# Side-chain substitutions in an antibody Fv against RelE

The target is the addiction module toxin RelE from Acidobacteriota.

Target sequence: MSAVISYTSVYEKRVGKILRHEEQEAMELHVADNPERHPLVPGTGGVRKARWGRRGKGKRAGVRVIYFYRSTADVVYFLDIYAKSEKEDLTPADKQELKELVNRLRGIQ

Starting Fv, with heavy (HC) and light (LC) chains each numbered sequentially: VH: EVKLVESEGGLVQPGSSMKFSCTASGFDLFIYLMAWVRQVPGKGLEWVANIFPIFSRKDYLDSLKSRFIISRDNAKNILYLQMSSLKSEDTATYYCARGGEKTALGYWGQGTTLTVSS VL: DIVMTQSQKFMSTSVGDRVSVTCKASQNVYNYLAWYQQKPGQSPKALIYSISNRLSGVPDRFTGSGSGTDFTLTINNVQSEDLAYFCQQGYGDPYTFGGGTKLEIK

Folding the sequences together gives this model.
Amino acid sequence: MSAVISYTSVYEKRVGKILRHEEQEAMELHVADNPERHPLVPGTGGVRKARWGRRGKGKRAGVRVIYFYRSTADVVYFLDIYAKSEKEDLTPADKQELKELVNRLRGIQ
Amino acid sequence: EVKLVESEGGLVQPGSSMKFSCTASGFDLFIYLMAWVRQVPGKGLEWVANIFPIFSRKDYLDSLKSRFIISRDNAKNILYLQMSSLKSEDTATYYCARGGEKTALGYWGQGTTLTVSS
Amino acid sequence: DIVMTQSQKFMSTSVGDRVSVTCKASQNVYNYLAWYQQKPGQSPKALIYSISNRLSGVPDRFTGSGSGTDFTLTINNVQSEDLAYFCQQGYGDPYTFGGGTKLEIK
């Protein structure tokens, strides 16, 4: 069974600007089917970054999906999504904020 | 149950500063978009400021961003609005609200009134 | 900032009528459009998100429609209360409200 999906308001605001509804569903199911497939982001306490190719765009480039999988609860938290062209890499400050968020998400029972 | 309770309002003179707090219960405010919205008596709603869960991103109504600061205390689950250089046109009821359905504000506090009068 | 215009500030109507409240955005806001109801002395209540989706507990006499820059809230079977309705866009930064439309029940 796929993991339970939860969203942040950042993700909810941005995903509809970047992915069509059907493509969003496909991407979210792909992540939830195997949440540990994608690389960890160092320094974030467990955040992962998945790459997703948009329809009609470059093959493997275009979209980055930031999420946290809480294995003890089998929940995927979609944290953010952005086009590669709008953001290069997570800064050290970004990573620290993500680490704080992850710590709080681990504290939810 | 999701609950938002604004701090008590007040009467202040022009040029004064004031800080509202909004205590959240039933959810962790850190993971949601949180907003302040105000309403001048008999008038429409005006978006004041919002803060996003990550990257500490804040947006303000352009006319207010030099004088108003939104912030939060994640440990206490409290949202703040710091207001400085207050003017009579800042007289309004201020609402704390939480985003939830896309960009809509699904949960609102009861409102708190600021009166700025000489 | 994105300007949301509700061109009719007041609308006269009667209980049981069908009323359409309109809202125009100064630029494309895609589906980031919500509607709110406010009763006198109360906090606003969200009715509709993403143009046409009702929030839980909202009666089906409220329907939202439109696209891009032009949006409509349709209210069937108007009730006997003096109510205000606001649109809100969530595409730009900051989010903004329309000026509001008050129904005057005769």

Every structure and outcome here comes from computational prediction rather than an assay.

## 1. LC G92->S

LC G92, in CDR-L3, made a backbone hydrogen bond to target K13. Introducing serine decreased the predicted affinity. The serine only grazed K13, and HC T103 and LC Y32 also lost contacts with that lysine. Glycine may allow a loop shape that serine disfavors.

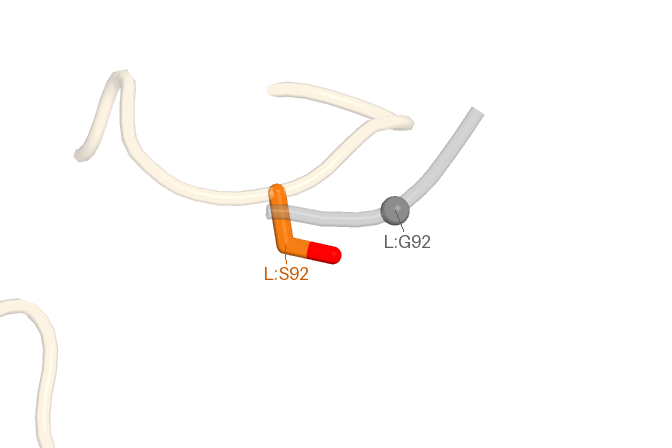
LC G92->S, with no target residue near enough to draw; close-ups show old side chains in gray, new ones in orange and target residues in blue. Each close-up shows one of several predicted models, with close polar atoms joined by dashes; the description keeps to bonds found in a majority of the models.

## 2. HC F30->D

HC F30, in CDR-H1, lay against target E100, L101 and R104. Swapped into the incumbent, still the starting design, aspartate severely impaired predicted binding. No reliable pose emerged. A short carboxylate probably covers L101 poorly and may repel E100.

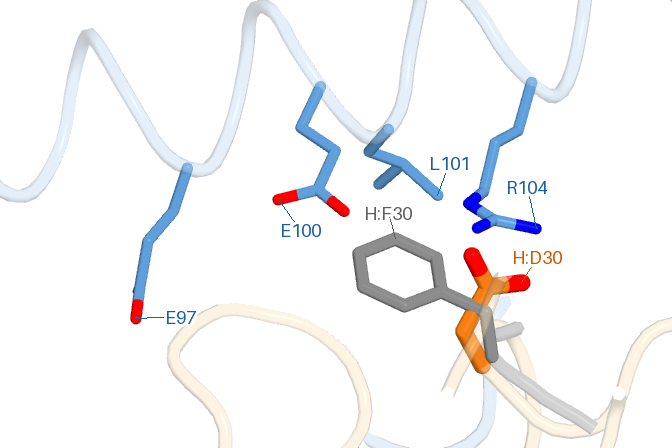
HC F30->D overlaid on the earlier pose, with target E97, E100, L101 and R104.

## 3. HC F55->I

HC F55, in CDR-H2, packed against target D80, D94 and L98 and made a backbone hydrogen bond to E97. Isoleucine likely made the Fv a much looser binder. The mutant could not be placed with confidence. Hydrophobicity alone seemed insufficient here, perhaps because a branched side chain lacks the ring's reach and flat face.

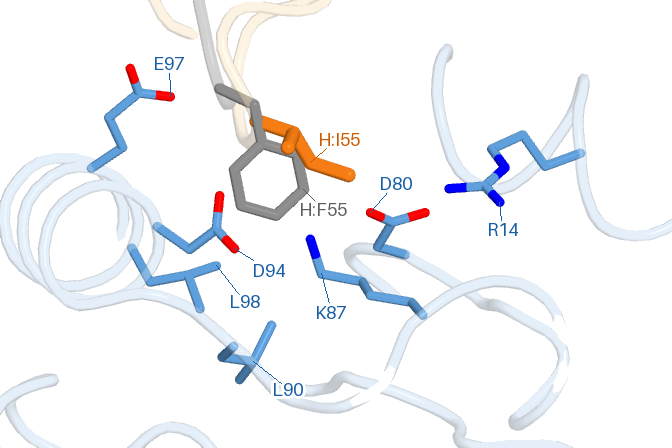
HC F55->I, with target R14, D80, K87, L90, D94, E97 and L98.

## 4. LC G90->D

LC G90, in CDR-L3, had only marginal contact with target K13. Introducing aspartate sharply decreased the predicted affinity and left the pose uncertain. So small a contact does not explain the loss, though the loop may have no room for a charged side chain here.

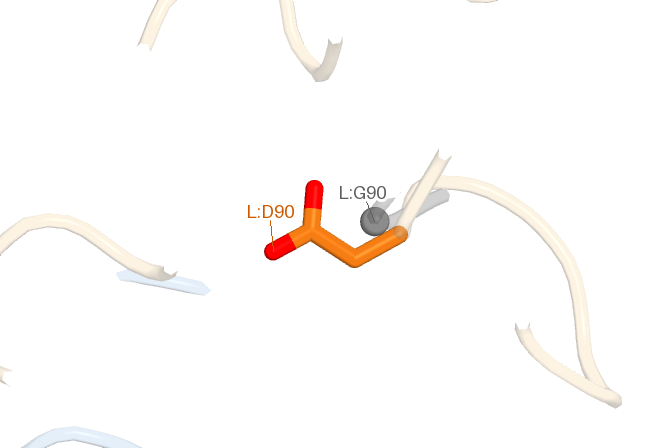
LC G90->D, with no target residue close enough to show.

## 5. HC F52->V / LC D93->S

HC F52, in CDR-H2, rested on target V10 and K13, while LC D93, in CDR-L3, formed a salt bridge with K13. Together, the substitutions greatly impaired modelled binding, and no dependable complex was found. Removing both a ring and a countercharge from around one lysine is a plausible cause, but their shares cannot be separated.

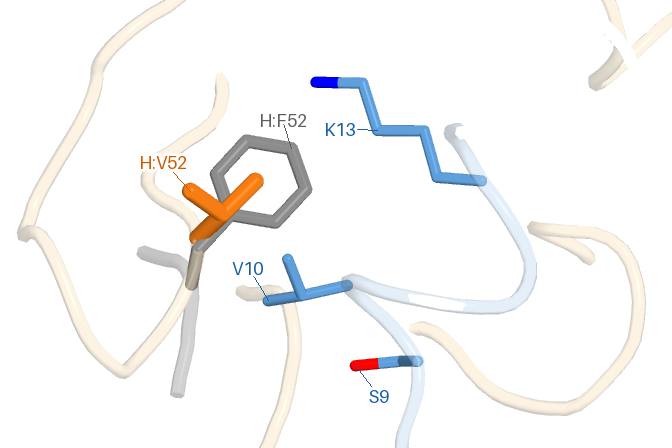
HC F52->V, with target S9, V10 and K13.

## 6. LC Y95->M

LC Y95, in CDR-L3, packed against target K13. Methionine likely made the Fv a tighter binder, and this mutant became the incumbent.

The K13 contact survived, HC F52 gained target S9, and LC Y32 traded its K17 contacts for a hydrogen bond to the E12 backbone. A flexible side chain may have fitted the lysine's hydrocarbon stem better and let its neighbors settle.

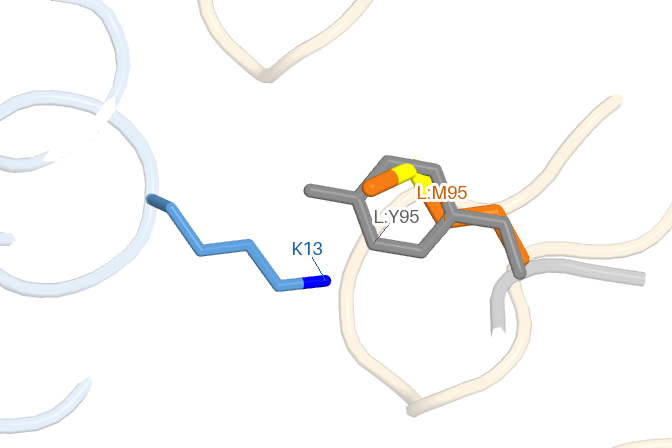
LC Y95->M beside target K13.

## 7. HC Y32->R / LC Y91->W

HC Y32, in CDR-H1, just brushed target S9. LC Y91, in CDR-L3, packed on target K17 and made backbone hydrogen bonds to K13 and K17. Introducing the pair decreased the predicted affinity by a large margin.

The arginine stayed peripheral. The tryptophan kept K17 and reached G16 but lost the K13 bond, while LC Y32 lost G16 and HC F52 lost S9. The larger ring may have crowded its neighbor, although the arginine could also be responsible.

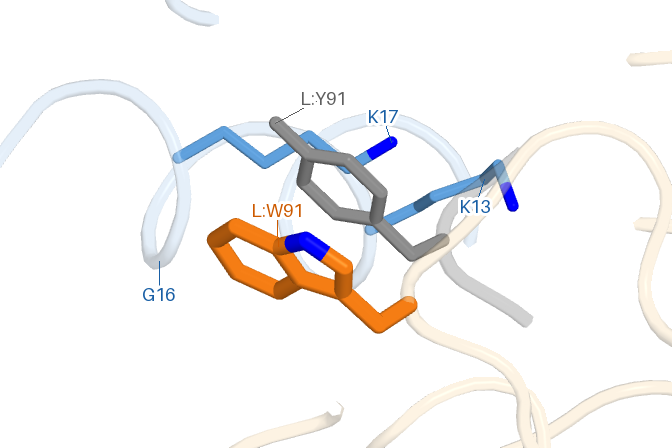
LC Y91->W, with target K13, G16 and K17.

## 8. HC F55->G

In the incumbent, HC F55 contacted target D80, L90, D94 and L98, with its backbone bonded to E97. Swapping in glycine badly impaired predicted binding, with no convincing pose. Together with the isoleucine result, this suggested that the site needs a large aromatic side chain.

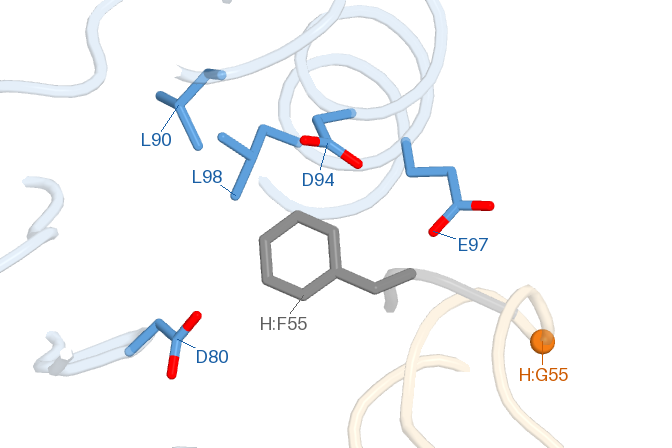
HC F55->G superimposed on the earlier pose, with target D80, L90, D94, E97 and L98.

## 9. HC I54->K

HC I54, in CDR-H2, sat against target V10 and L101. Lysine likely made the Fv a far looser binder, and the model could not settle on a complex. Burying a charge against these nonpolar residues was probably too costly, even with acidic target residues nearby.

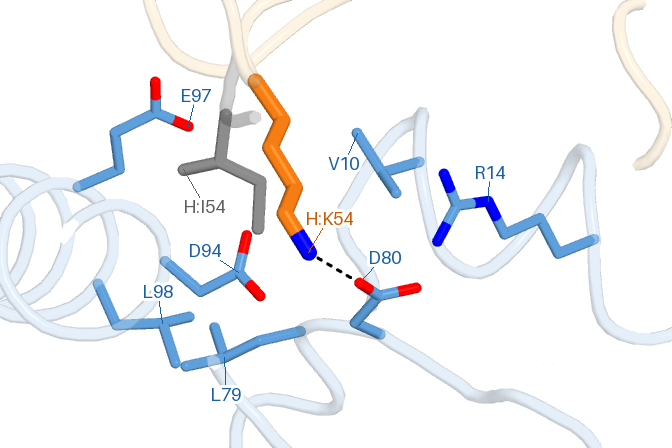
HC I54->K, with target V10, R14, L79, D80, D94, E97 and L98.

## 10. LC D93->E

LC D93 was salt-bridged to target K13. Introducing glutamate decreased the predicted affinity. It still touched K13, but the salt bridge was gone, and HC F55 lost target L98. The extra methylene apparently misplaced the carboxylate, so keeping the charge was not enough.

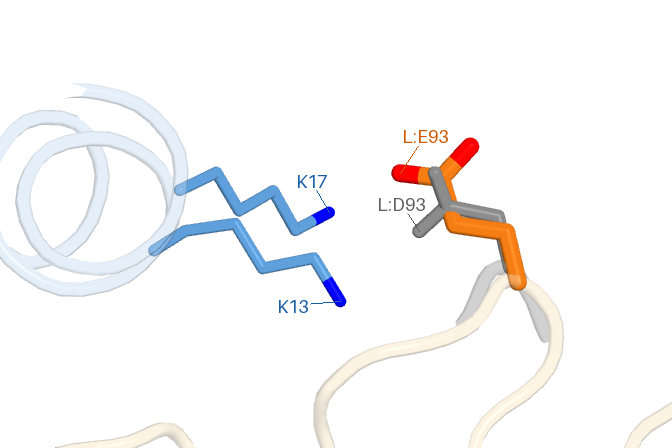
LC D93->E, with target K13 and K17.

## 11. HC T103->L

HC T103, in CDR-H3, leaned on target K13. Swapped into the incumbent, leucine boosted predicted binding and was carried forward with LC M95.

It covered both E12 and K13, probably because a longer nonpolar side chain can lie across their hydrocarbon stems. Elsewhere, HC I31 gained target R104 and I108, and HC F55 gained V10, while HC P53 lost V10 and LC Y32 lost K13.

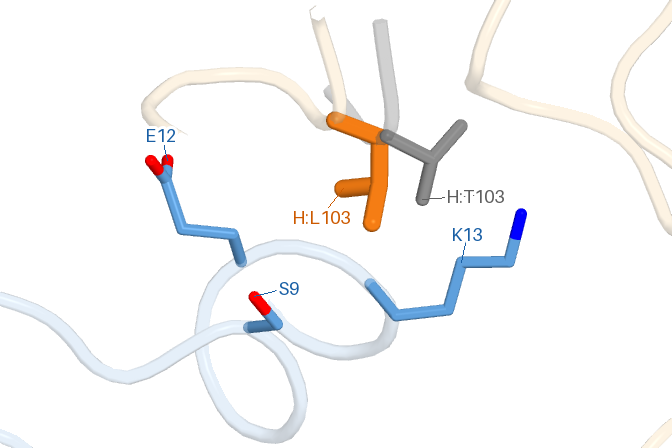
HC T103->L, with target S9, E12 and K13.

## 12. HC I31->H / LC G90->W

HC I31, in CDR-H1, packed against target R104, L105 and I108, and LC G90 now made a backbone hydrogen bond to K13. The two substitutions likely made the Fv a much looser binder.

Histidine retained only I108, and tryptophan hardly met K13. Reduced nonpolar coverage and a distorted CDR-L3 are both plausible, and neither substitution was tested alone.

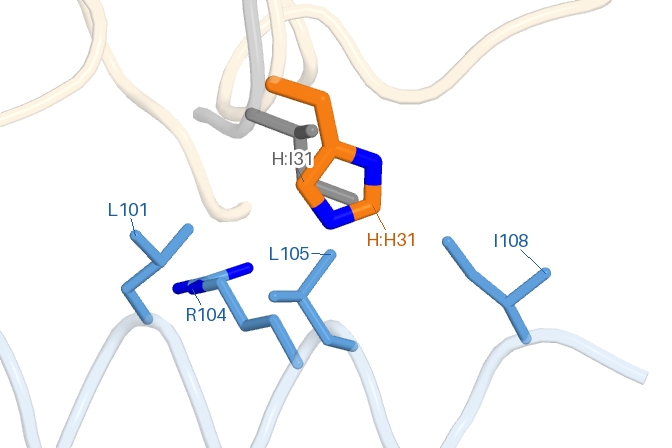
HC I31->H, with target L101, R104, L105 and I108.

## 13. HC I54->L / HC F55->Y

HC I54 contacted target V10, E97 and L101. HC F55 contacted V10, D80, D94 and L98, with a backbone hydrogen bond to E97. Introducing both substitutions increased the predicted affinity, giving a new incumbent.

Leucine kept the isoleucine's partners and added L98. Tyrosine gave up V10 and L98 but kept its other contacts and gained a hydrogen bond to D80. HC I31 also picked up target L101, and HC P53 regained V10. The pair appeared to divide the work, with leucine covering the nonpolar patch and tyrosine meeting its acidic rim, though neither can be credited alone.

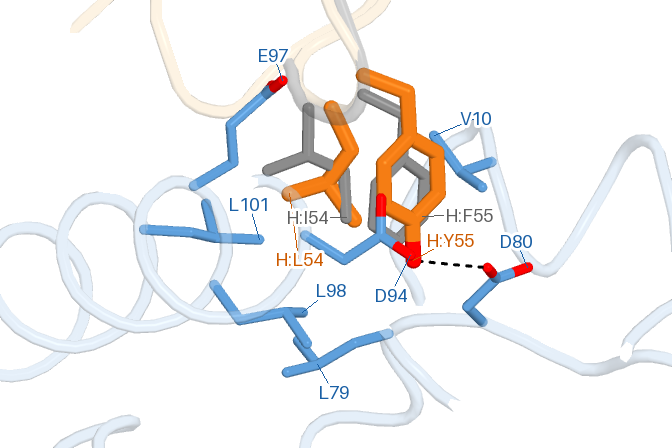
HC I54->L / HC F55->Y, with target V10, L79, D80, D94, E97, L98 and L101.

## 14. HC D28->S

HC D28, in CDR-H1, packed against target R104 and formed a salt bridge with it. Swapping in serine impaired predicted binding.

The serine only skimmed target I108. HC F30 shifted from E100 toward L105 and I108, and HC I31 lost L101 and R104 while gaining a backbone bond to S9. The salt bridge probably helped hold this loop in position.

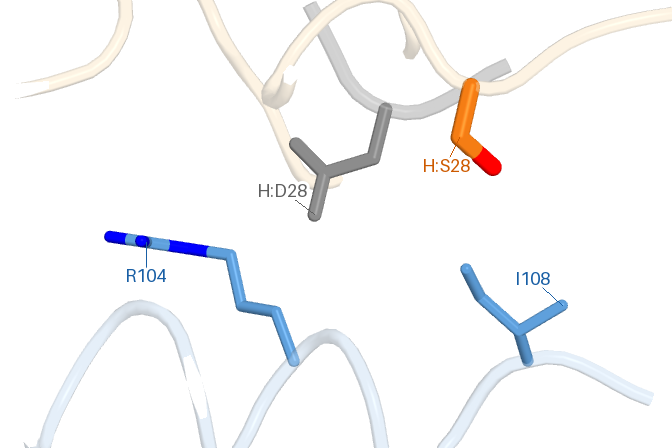
HC D28->S, with target R104 and I108.

## 15. HC F30->D / HC L103->I

HC F30 still covered target E100, L101 and R104, and HC L103 covered E12 and K13. Relative to the incumbent, this pair likely made the Fv a looser binder.

This time the aspartate could be placed. It formed a salt bridge with R104, but HC D28 lost its own, and position 30 no longer touched E100 or L101. Isoleucine kept K13 and exchanged E12 for S9. Trading away the ring's packing for no net salt bridge would fit mutant 2, although the isoleucine may have contributed.

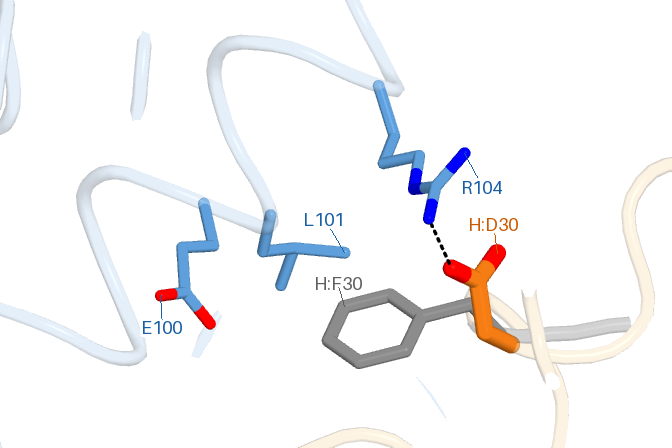
HC F30->D, with target E100, L101 and R104.

## 16. HC F52->P

HC F52 spanned target S9, V10 and K13. Introducing proline decreased the predicted affinity. It scarcely reached S9 and V10 and lost K13 altogether, while HC I31 lost target L101. Proline, like the earlier valine, was probably too small to cover this stretch of helix.

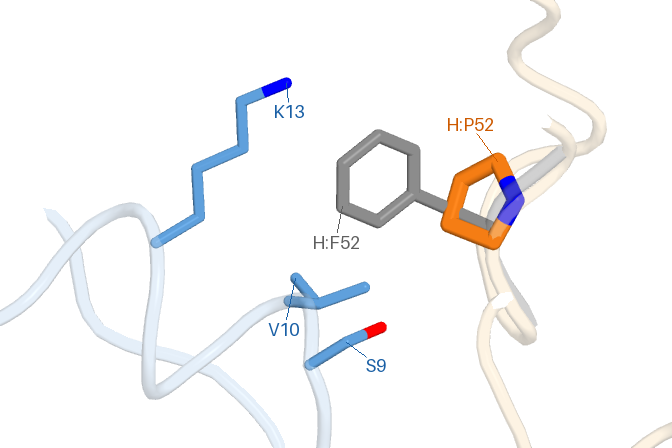
HC F52->P, with target S9, V10 and K13.

## What the predictions favor

The best design was mutant 13, which carried HC I54->L / HC F55->Y / HC T103->L / LC Y95->M. It had a confidently modelled interface and was predicted to bind far better than the start.

Final sequence: VH: EVKLVESEGGLVQPGSSMKFSCTASGFDLFIYLMAWVRQVPGKGLEWVANIFPLYSRKDYLDSLKSRFIISRDNAKNILYLQMSSLKSEDTATYYCARGGEKLALGYWGQGTTLTVSS VL: DIVMTQSQKFMSTSVGDRVSVTCKASQNVYNYLAWYQQKPGQSPKALIYSISNRLSGVPDRFTGSGSGTDFTLTINNVQSEDLAYFCQQGYGDPMTFGGGTKLEIK

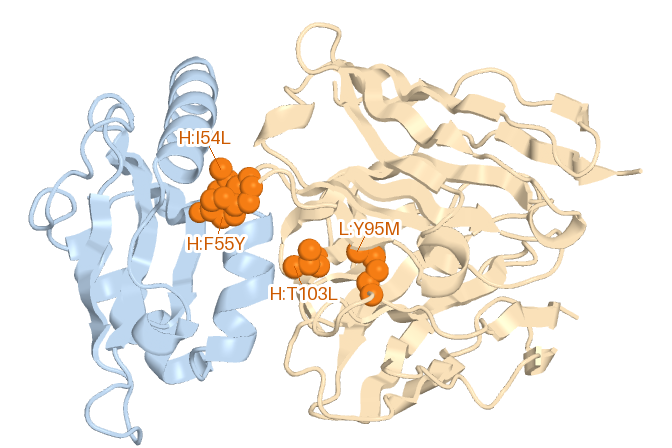
The final complex, with the target in pale blue, the Fv in pale orange and side chains that differ from the start as orange spheres.

Around target K13, the predictions favor nonpolar cover for the lysine's stem and a well-placed countercharge: phenylalanine at HC 52, leucine at HC 103, methionine at LC 95 and aspartate at LC 93. Glycines at LC 90 and 92 bonded to K13 through their backbones and are best kept.

The target patch of V10, L98 and L101 suits an aliphatic residue at HC 54 next to an aromatic at HC 55. Leucine with tyrosine did best, the tyrosine bonding to target D80. Along the target helix from E100 to I108, the models favor phenylalanine at HC 30, aspartate at HC 28 to pair with R104 and, less certainly, isoleucine at HC 31.

The predictions argue against shrinking the aromatics at HC 30, 52 and 55, putting charges on nonpolar patches, adding side chains at the CDR-L3 glycines, and lengthening or neutralizing the salt-bridging aspartates.